# A nanobody against an archaeal ribosomal RNA methyltransferase

The starting design was a 116-residue nanobody set against a largely helical surface near the C-terminus of its target, ribosomal RNA small subunit methyltransferase A from a Nitrososphaeria archaeon. The structures and effects on binding described here all came from a prediction model, so they are presumably sensible estimates, but none was measured.

Target sequence: MKKLGQHFLVDYPLLDRLVDYGQVSKKDIVLEVGTGTGELTWRLAEKAGKVLAIEIDEKLIEETSRKLNKYNNVELINGDILKIKHKIRGFNKVVSNPPYQISTRLMHWLITNLPERIVLTLQKDFAHKIISPPGSKKYVYTSFLANLFYRCEIVEDVPRNLFKPMPKVDSAVILMERINNDILLKEEELNLVKILFTQKTKKLRNVLKTVSKRLQLSFKDLEKNLSEELLNERIYHLEPFKLYKCAEIVIRLTTRIINTSERYSMEA

Starting nanobody: EVQLVESGGGLVQPGRSLTLSCAASGFLVEELIMGWYRQAPGKQRELVAAIVLGILFYADSVKGRFTISRDNAKNSIYLQMNSLRPEDTALYYCAALDRLRGKDYWGQGTQVTVSS

A model of the two together, with the target as the first chain:
């Protein structure tokens, strides 16, 4: 159990509040990662139209399936979510106390699926990274990604003694509510932003000078597409939407270069 | 001397897979834009996939079916082609692009034919 990063929440009033934070109703298909003993699962099943419950531990699945057999709207799936995620579809909400060991990878996958609402119990430091605004010392790529598509807040602190086994640090409940934007999610732009975050405290201009050389782009051409105000900002100070739009420009220019083989003559 | 040597082409049935390989010499594959291009009879050469600063690009027609990869230790790139279709039939070229110096390097190509 410890090697999977699972800590079972044993406080029943908090489990009830997790469902409430999720605003779960009969129209919802709710994903739960880390079914555990099924205590959150059946509470979700009483409110949701369907619950997709993922658990890696075969012994827990066996015991929990007997507890949950009276709920005809629960689908228990044995598997490692990070290995089977391509098979998990159709949920519009997430309510979970997931394994802490996989929080970053799980968060990135959940966000790129774009559910309407996400409620998670996370380690307190990780939750604070998620809600961190641009300019904060804690602002990292995961903060950017979450705040690009969601309004994120910590709605409750959770003392570590509410879990078994007790984790090393306190936890928090994070609520993430989908915001409307016109961004078409593309891996190329996100991967470029990850690269930019390796130098997050530097000005965009200086990072782009280096990055443009490696992308084999003319920095002059890139500079023409970006305002002086953006170029003078440090990476971690840029609002998520603005930084993503900068990435769109860079990727668009890169795509033109790799598609324009004829410009450099008929070499081949 | 820069050289690019493709291998792995052949005749396959629709729905099957092939892996193309490109061995590079005279430069390190991580230093230039590396890509796979293809040219079908009567058509212009088109991008299939590229690696630019570790970022992977794919043509829309192959996204989800093809995977480009790079092995720096072997100084090579690969193209895993799954779920092949007759319209994938083409001469496939490995390319290394040095656009800041205005020089592109191309292999001789390897034929892929997808037919019943």
């Amino acid at each position: 159990m410890k090697k999977l990063g699972q800590h079972f929440l044993v406080d029943y009033p908090l489990l009830d509040r997790l469902v409430d934070y999720g605003q779960v109703s009969k129209k919802d298909i709710v994903l739960e990662v880390g079914t555990g003993t099924g205590e959150l699962t059946w509470r979700l099943a009483e409110k949701a139209g369907k619950v997709l419950a993922i658990e890696i531990d075969e012994k827990l699945i066996e015991e929990t399936s007997r507890k949950l057999n009276k709920y005809n709207n629960v689908e228990l799936i044995n598997g490692d979510i990070l290995k089977i995620k391509h098979k998990i579809r159709g949920f519009n909400k997430v309510v979970s106390n997931p394994p802490y060991q996989i929080s970053t990878r799980l968060m990135h996958w959940l966000i790129t699926n774009l559910p309407e609402r996400i409620v998670l119990t996370l380690q307190k430091d990780f939750a604070h990274k998620i809600i961190s605004p641009p300019g904060s010392k804690k602002y990292v790529y995961t903060s950017f990604l979450a705040n690009l598509f969601y309004r994120c807040e910590i709605v409750e602190d959770v003392p570590r003694n509410l879990f078994k086994p007790m984790p090393k640090v306190d936890s928090a409940v994070i609520l993430m509510e989908r915001i409307n934007n016109d961004i078409l999610l593309k891996e190329e732009e996100l991967n470029l932003v990850k690269i930019l975050f390796t130098q997050k405290t530097k000005k965009l201009r200086n990072v782009l000078k280096t990055v443009s050389k490696r992308l084999q782009l003319s920095f002059k051409d890139l500079e023409k597409n970006l305002s002086e105000e953006l170029l003078n900002e440090r990476i971690y100070h840029l609002e998520p939407f603005k930084l993503y739009k900068c990435a769109e420009i860079v990727i668009r220019l890169t795509t033109r270069i790799i598609n324009t083989s004829e410009r450099y003559s008929m070499e081949a | 001397e820069v050289q690019l040597v493709e291998s792995g082409g052949g005749l396959v049935q629709p729905g099957r897979s092939l892996t193309l390989s490109c061995a590079a010499s005279g430069f390190l594959v991580e230093e230039l834009i590396m890509g796979w291009y293809r040219q079908a009879p009567g058509k212009q050469r088109e991008l299939v996939a590229a690696i630019v600063l570790g970022i992977l690009f794919y043509a829309d027609s192959v996204k989800g079916r093809f995977t480009i990869s790079r092995d720096n230790a072997k100084n090579s790139i690969y193209l895993q082609m799954n779920s092949l279709r007759p319209e994938d039939t083409a001469l496939y070229y490995c390319a290394a692009l040095d656009r800041l110096r205005g020089k592109d390097y191309w292999g001789q190509g390897t034929q892929v034919t997808v037919s019943s």

Numbering is sequential along each chain and follows no antibody scheme; every residue numbered above 116 is the target's.

CDR2 supplied a hydrophobic patch of Val52, Leu53, Ile55 and Phe57, which covered target side chains including Leu192, Ile195, Leu215 and Ile251. The target's Ile258 sat among the nanobody's Ile33, Leu47 and Phe57, with Tyr37 hydrogen bonding to its backbone. CDR3 ran past the target's loop residue Gln216, bonding to it through the backbones of Leu97 and Arg99, while framework Lys63 formed a salt bridge with the target's Glu188.

## The rim of the interface

The first design carried Glu30Ser in CDR1, and the calculation had no real preference between it and the start. Neither glutamate nor serine held a steady contact with the target. Elsewhere, Leu100 gained a backbone hydrogen bond to the target's Gln216 and Arg99 came away from Tyr264. The start remained the incumbent, the best design so far and the parent of the next.

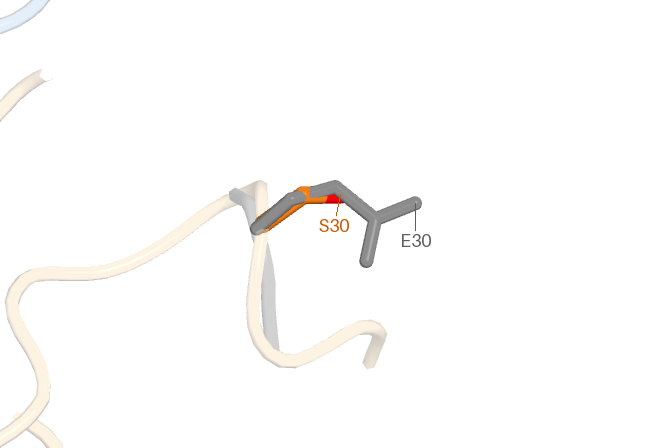
Glu30Ser, with the old side chain in gray and the new in orange; target residues are blue in the close-ups, though none is near enough to appear here. Throughout, dashed lines are the polar contacts of just the one model drawn; a bond that most other predictions lack is treated as absent in the text.

Leu56Asn/Asp104Tyr gave a better predicted binder and became the incumbent. Position 56 in CDR2 only grazed the target's Glu188 before and after. In CDR3, Asp104 had brushed Tyr264 and Glu267, and the tyrosine brushed only Glu267. Ala50 now packed against the target's Ile258 and Ile55 against Ile251, while Val52 left Thr254 and Arg99 lost its hydrogen bond to Ile257 and its contact with Tyr264. Replacing an exposed leucine may have helped, as may removing an acid near Glu267, but the pair did not separate these effects.

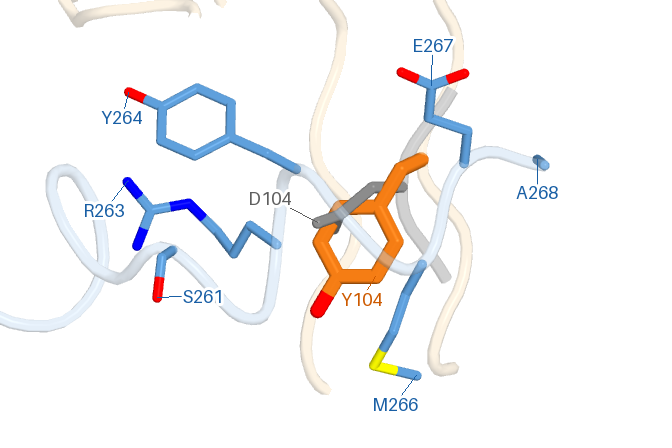
Asp104Tyr, with target residues including Ser261, Arg263, Tyr264 and Glu267.

With Leu100Ser in CDR3, predicted binding was essentially unchanged, and the incumbent stayed. Leucine had rested against the target's Gln216, which the short, polar serine hardly reached. That packing apparently contributed little in this setting.

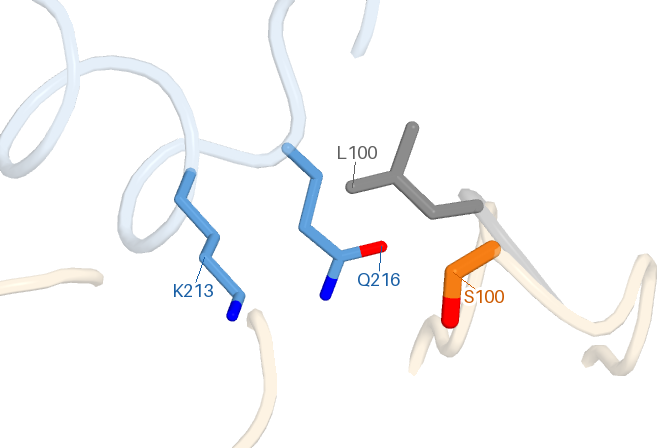
Leu100Ser beside the target's Lys213 and Gln216.

## Around the target's Gln216 and Ile258

The calculation strongly disfavored Ile33Arg/Leu100Trp. In the incumbent, Ile33 of CDR1 lay against the target's Gln216 and Ile258, and Leu100 against Gln216; the mutant could not be placed on the target with confidence. A long, charged arginine would plausibly be a poor neighbor for Ile258, although the bulky tryptophan could also have been responsible.

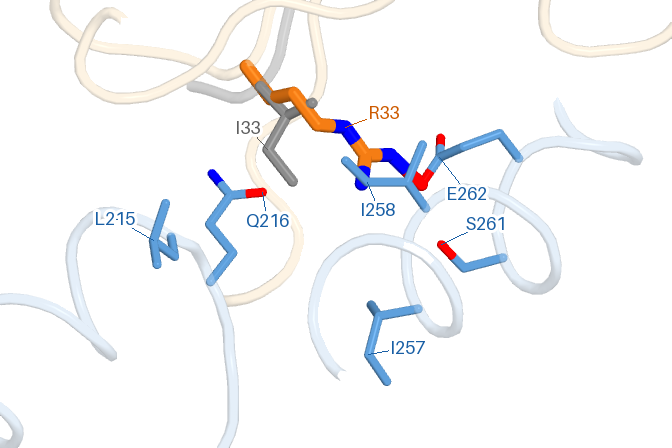
Ile33Arg, with the target's Leu215, Gln216, Ile257 and Ile258 among the residues drawn.

Leu97Thr/Tyr104Trp, both in CDR3, made a poorer predicted binder. Threonine kept the backbone hydrogen bond to the target's Gln216. Tryptophan packed against Ser261 and Tyr264, where tyrosine had merely skimmed Glu267, and Val52 regained Thr254. These added contacts do not explain the decline, and neither mutation can be singled out.

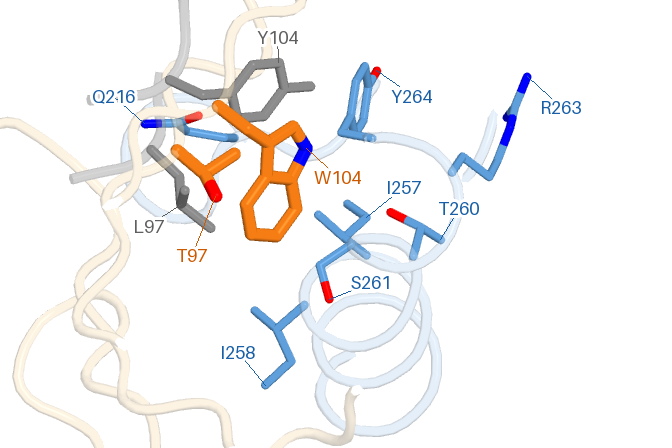
Tyr104Trp and Leu97Thr, with target residues including Gln216, Ile258, Ser261 and Tyr264.

On its own, Phe57Leu in CDR2 was disfavored by the calculation. The phenyl ring had spanned the target's Glu188, Ile251, Thr254 and Ile258, whereas leucine reached only Ile251. Ala50 also lost Ile258, and Leu97 its backbone bond to Gln216. New framework contacts, from Leu47 to the target's Asn259 and from Trp106 to Glu262, did not compensate. Hydrophobicity alone seemed insufficient here, probably because it takes a broad ring to bridge this surface.

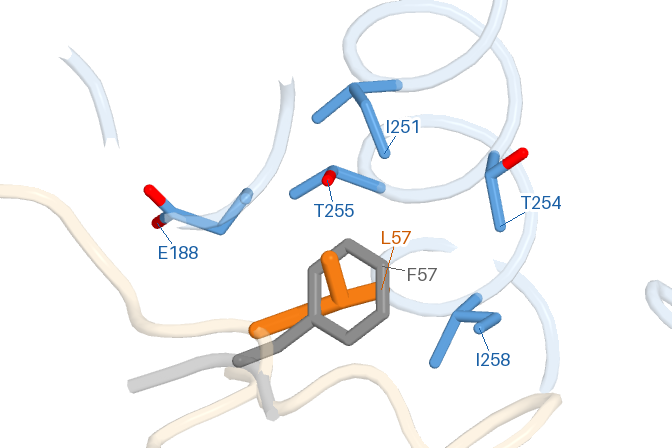
Phe57Leu among the target's Glu188, Ile251, Thr254, Thr255 and Ile258.

Asp98Leu in CDR3 produced a much poorer predicted binder. Aspartate had only a glancing contact with the target's Gln216, and leucine had no lasting contact. The effects spread further: Leu97 lost its bond to Gln216, Ala50 left Ile258, Ile55 exchanged Ile251 for Asn191, and Val52 picked up Thr254. A polar residue at 98 may help CDR3 hold a shape that seats the rest of the nanobody.

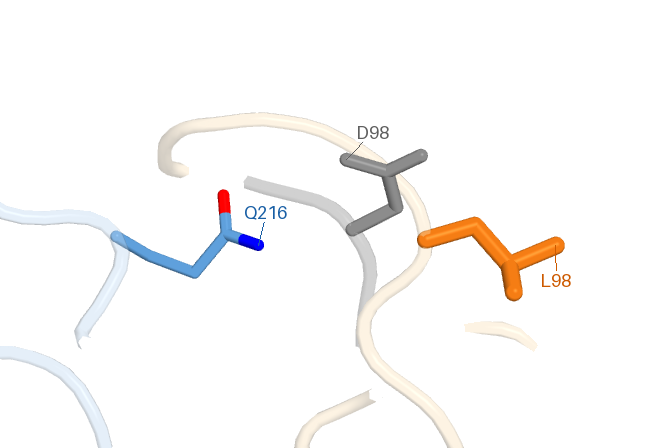
Asp98Leu near the target's Gln216.

The triple mutant Leu32Phe/Ile33Met/Leu97Asp was heavily disfavored by the calculation. Phe32 lost the leucine's faint contact with the target's Gln216, while Met33 packed against Gln216 and Ile258 as isoleucine had. Position 97 traded its backbone bond to Gln216 for a salt bridge with Arg263. Putting a carboxylate near a nonpolar patch may have cost more in lost hydration than the ion pair returned, but the CDR1 mutations could share the blame.

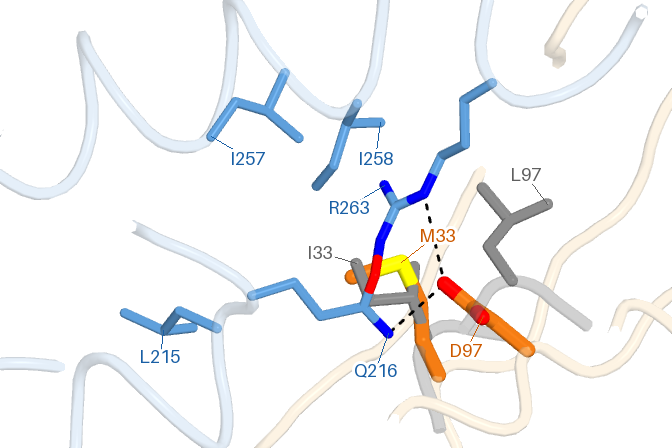
Ile33Met and Leu97Asp with the target's Leu215, Gln216, Ile257, Ile258 and Arg263.

Leu32Ala/Leu100Arg/Arg101Lys came out as a poorer predicted binder. Alanine gave up the light touch of Leu32 on the target's Gln216, and Arg100 only grazed that glutamine where leucine had packed against it. Position 101 had no stable partner with either basic side chain. Thinner cover around Gln216 is a possible cause, but serine at 100 had shed similar packing without penalty, so the contacts are an incomplete explanation.

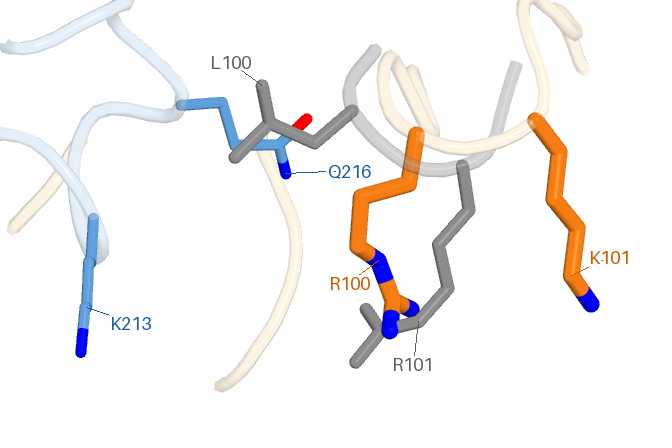
Leu100Arg and Arg101Lys, with the target's Lys213 and Gln216.

## The CDR2 hydrophobic patch and CDR3

Ile55Tyr in CDR2 was a far poorer predicted binder than the incumbent. Isoleucine had nestled among the target's Glu188, Leu192, Ile195 and Ile251, and with tyrosine no reliable pose emerged. As this was the only mutation, the likely reading is that this recess between helices suits a compact aliphatic group and cannot readily take a long ring with a polar tip.

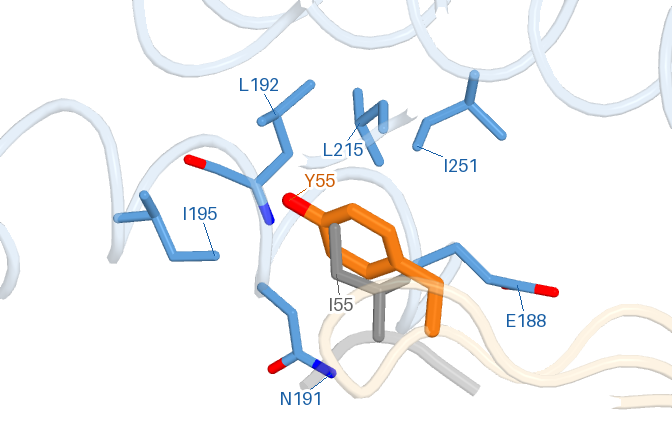
Ile55Tyr, with target residues including Glu188, Leu192, Ile195 and Ile251.

Asp98Glu was neither favored nor disfavored by the calculation, and was not kept. Glutamate skimmed the target's Gln216 just as aspartate had. Tolerance of the longer acid, set against the result with leucine, suggested that polarity mattered more than exact length at this CDR3 position.

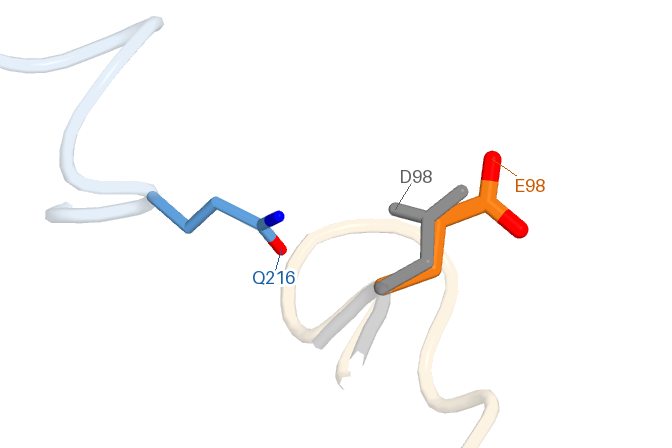
Asp98Glu beside the target's Gln216.

Combining Ile55Tyr/Arg99Trp gave a much poorer predicted binder. In the incumbent, Ile55 filled its recess, while Arg99 hydrogen bonded with the target's Gln216 through both backbone and side chain and leaned on Ile257. The double mutant had no dependable placement. Tryptophan lacks arginine's flexible reach, but Ile55Tyr alone had already upset the pose, so this design said little about position 99.

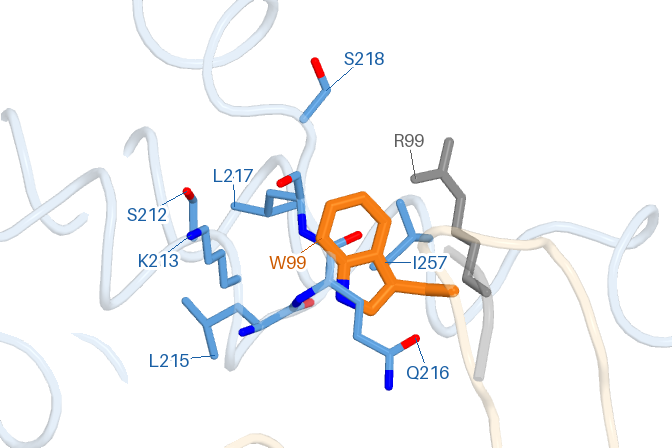
Arg99Trp, with the variant laid onto the earlier design's pose, near target residues including Gln216, Leu217 and Ile257.

For Leu53Trp/Phe57Met/Tyr104Trp, the calculation was strongly unfavorable. Leu53 had packed against the target's Ile195, Arg214 and Leu215, Phe57 had stretched from Glu188 to Ile258, and Tyr104 had lain at the edge by Glu267. The mutant's position was too uncertain to assign new contacts. Enlarging one CDR2 side chain while removing another's ring may have spoiled the fit, though the three mutations cannot be disentangled.

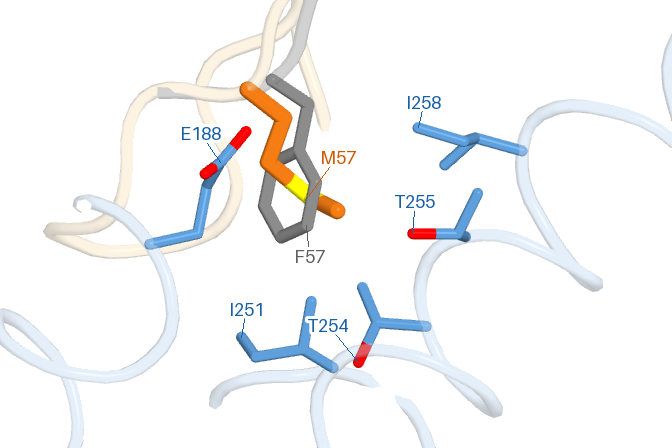
Phe57Met with the target's Glu188, Ile251, Thr254, Thr255 and Ile258.

## CDR2 and the neighboring loops

Asn56Thr was favored by the calculation and became the incumbent, with Tyr104 carried along. Threonine, like asparagine, made only marginal contact with the target's Glu188, and Lys63 lost its salt bridge to that residue, which was evidently dispensable. The contacts do not account for the gain. A beta-branched residue might steady the backbone between Ile55 and Phe57.

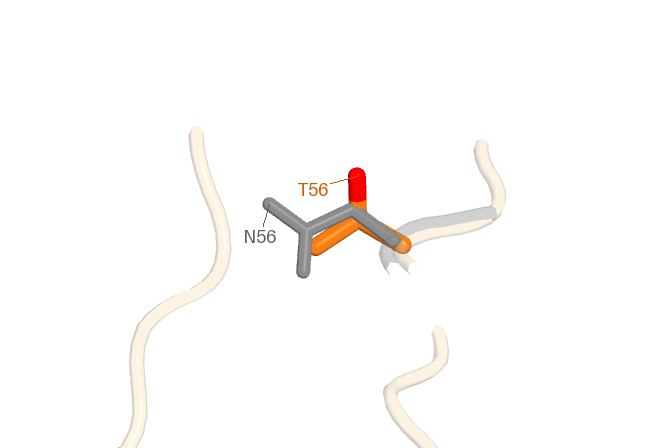
Asn56Thr, with no target residue close enough to be drawn.

Gly54Glu/Tyr104Asp yielded a better predicted binder, and both mutations were carried forward. Position 54 in CDR2 had no steady target contact either way. Tyr104 had by now settled against the target's Tyr264, and the restored aspartate did likewise. A backbone hydrogen bond to Gln216 shifted from Leu97 to Leu100. Added negative charge might suit a site bearing Lys213, Arg214 and Arg263, but no new salt bridge supported that idea, and neither mutation was tested alone.

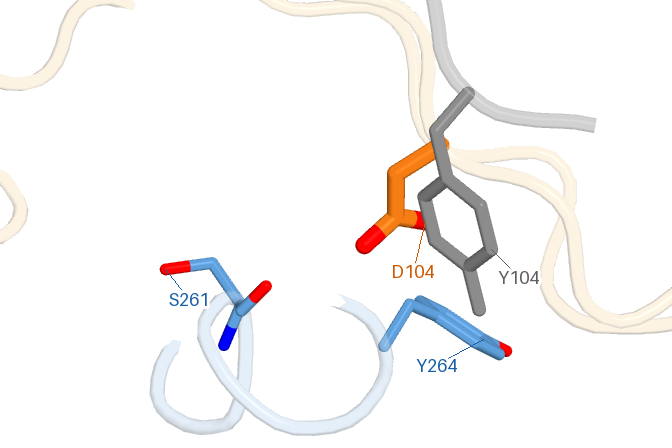
Tyr104Asp beside the target's Ser261 and Tyr264.

The calculation favored Glu30Ser/Asp98Gln/Arg101Lys, which took over as incumbent. Position 30 by this stage hydrogen bonded to the target's Arg214 through its backbone, with either side chain. Gln98 brushed Gln216 as aspartate had, and position 101 still had no steady partner. These unchanged contacts leave the improvement unexplained. Glu30Ser had been neutral in the starting design, but that does not establish which mutation helped here. Glutamine did indicate that position 98 could be polar without being charged.

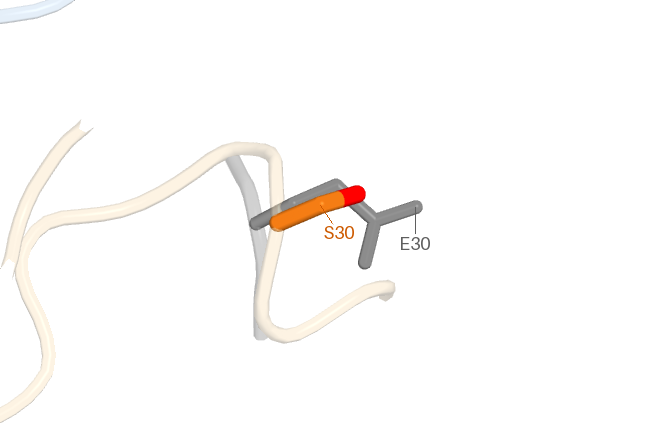
Glu30Ser, with no target residue within drawing distance.

Val52Ile in CDR2 resulted in a poorer predicted binder and was dropped. Both side chains packed against the target's Leu215, but with isoleucine the adjacent Leu53 lost its contact with Ile195. The extra carbon probably nudged a closely fitted loop out of place.

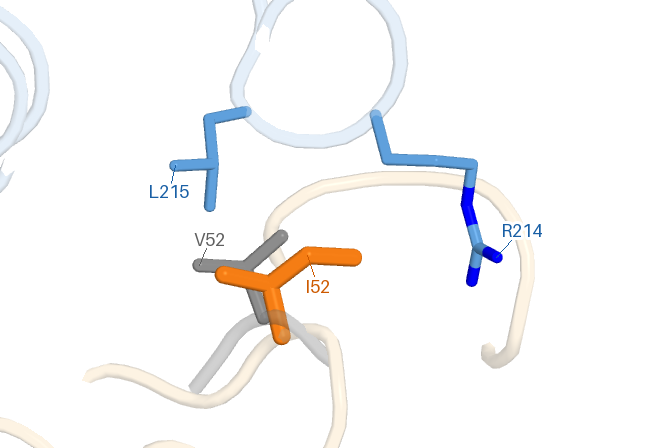
Val52Ile next to the target's Arg214 and Leu215.

## The interface as a whole

The best design overall was the incumbent established by Glu30Ser/Asp98Gln/Arg101Lys. It differed from the start by Glu30Ser/Gly54Glu/Leu56Thr/Asp98Gln/Arg101Lys, position 104 having returned to aspartate. It was a far better predicted binder than the start, with a confidently modelled interface, although every retained mutation lay outside the main packing surface.

Final nanobody: EVQLVESGGGLVQPGRSLTLSCAASGFLVSELIMGWYRQAPGKQRELVAAIVLEITFYADSVKGRFTISRDNAKNSIYLQMNSLRPEDTALYYCAALQRLKGKDYWGQGTQVTVSS

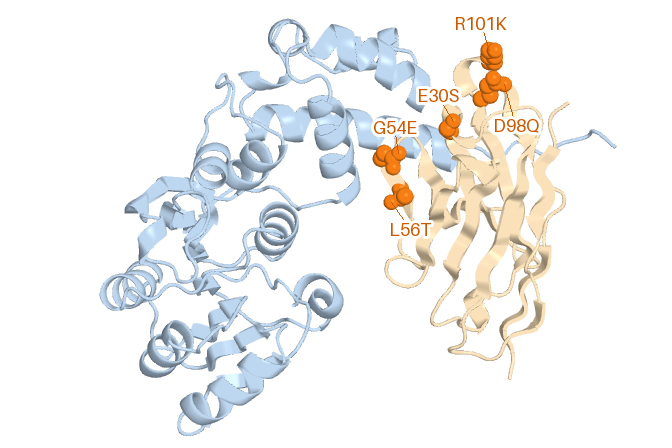
The whole final complex, with the target in pale blue, the nanobody in pale orange and the side chains that differ from the start as orange spheres.

Against this target, the predictions favored a closely fitted hydrophobic CDR2: a small valine at 52 on the target's Leu215, leucine at 53 reaching Ile195, a compact isoleucine at 55 among Leu192, Ile195 and Ile251, and an aromatic ring at 57 extending to Ile258. The nanobody's Ile33, Leu47, Ala50 and Leu97 completed a nonpolar surround for Ile258, with Tyr37 bonding to its backbone. Other polar anchoring came from the backbones of residues 99 and 100 to the target's Gln216, from the backbone of residue 30 to Arg214, and from the Arg99 side chain to the backbones of Ile257 and Thr260.

At the rim, the predictions favored polar residues, such as threonine at 56 and an acid or amide at 98. They argued against enlarging 52 or 55, replacing the ring at 57 and putting leucine at 98. Less certainly, since those mutations came with others, they also argued against a charge at 33 or 97, beside the target's Ile258.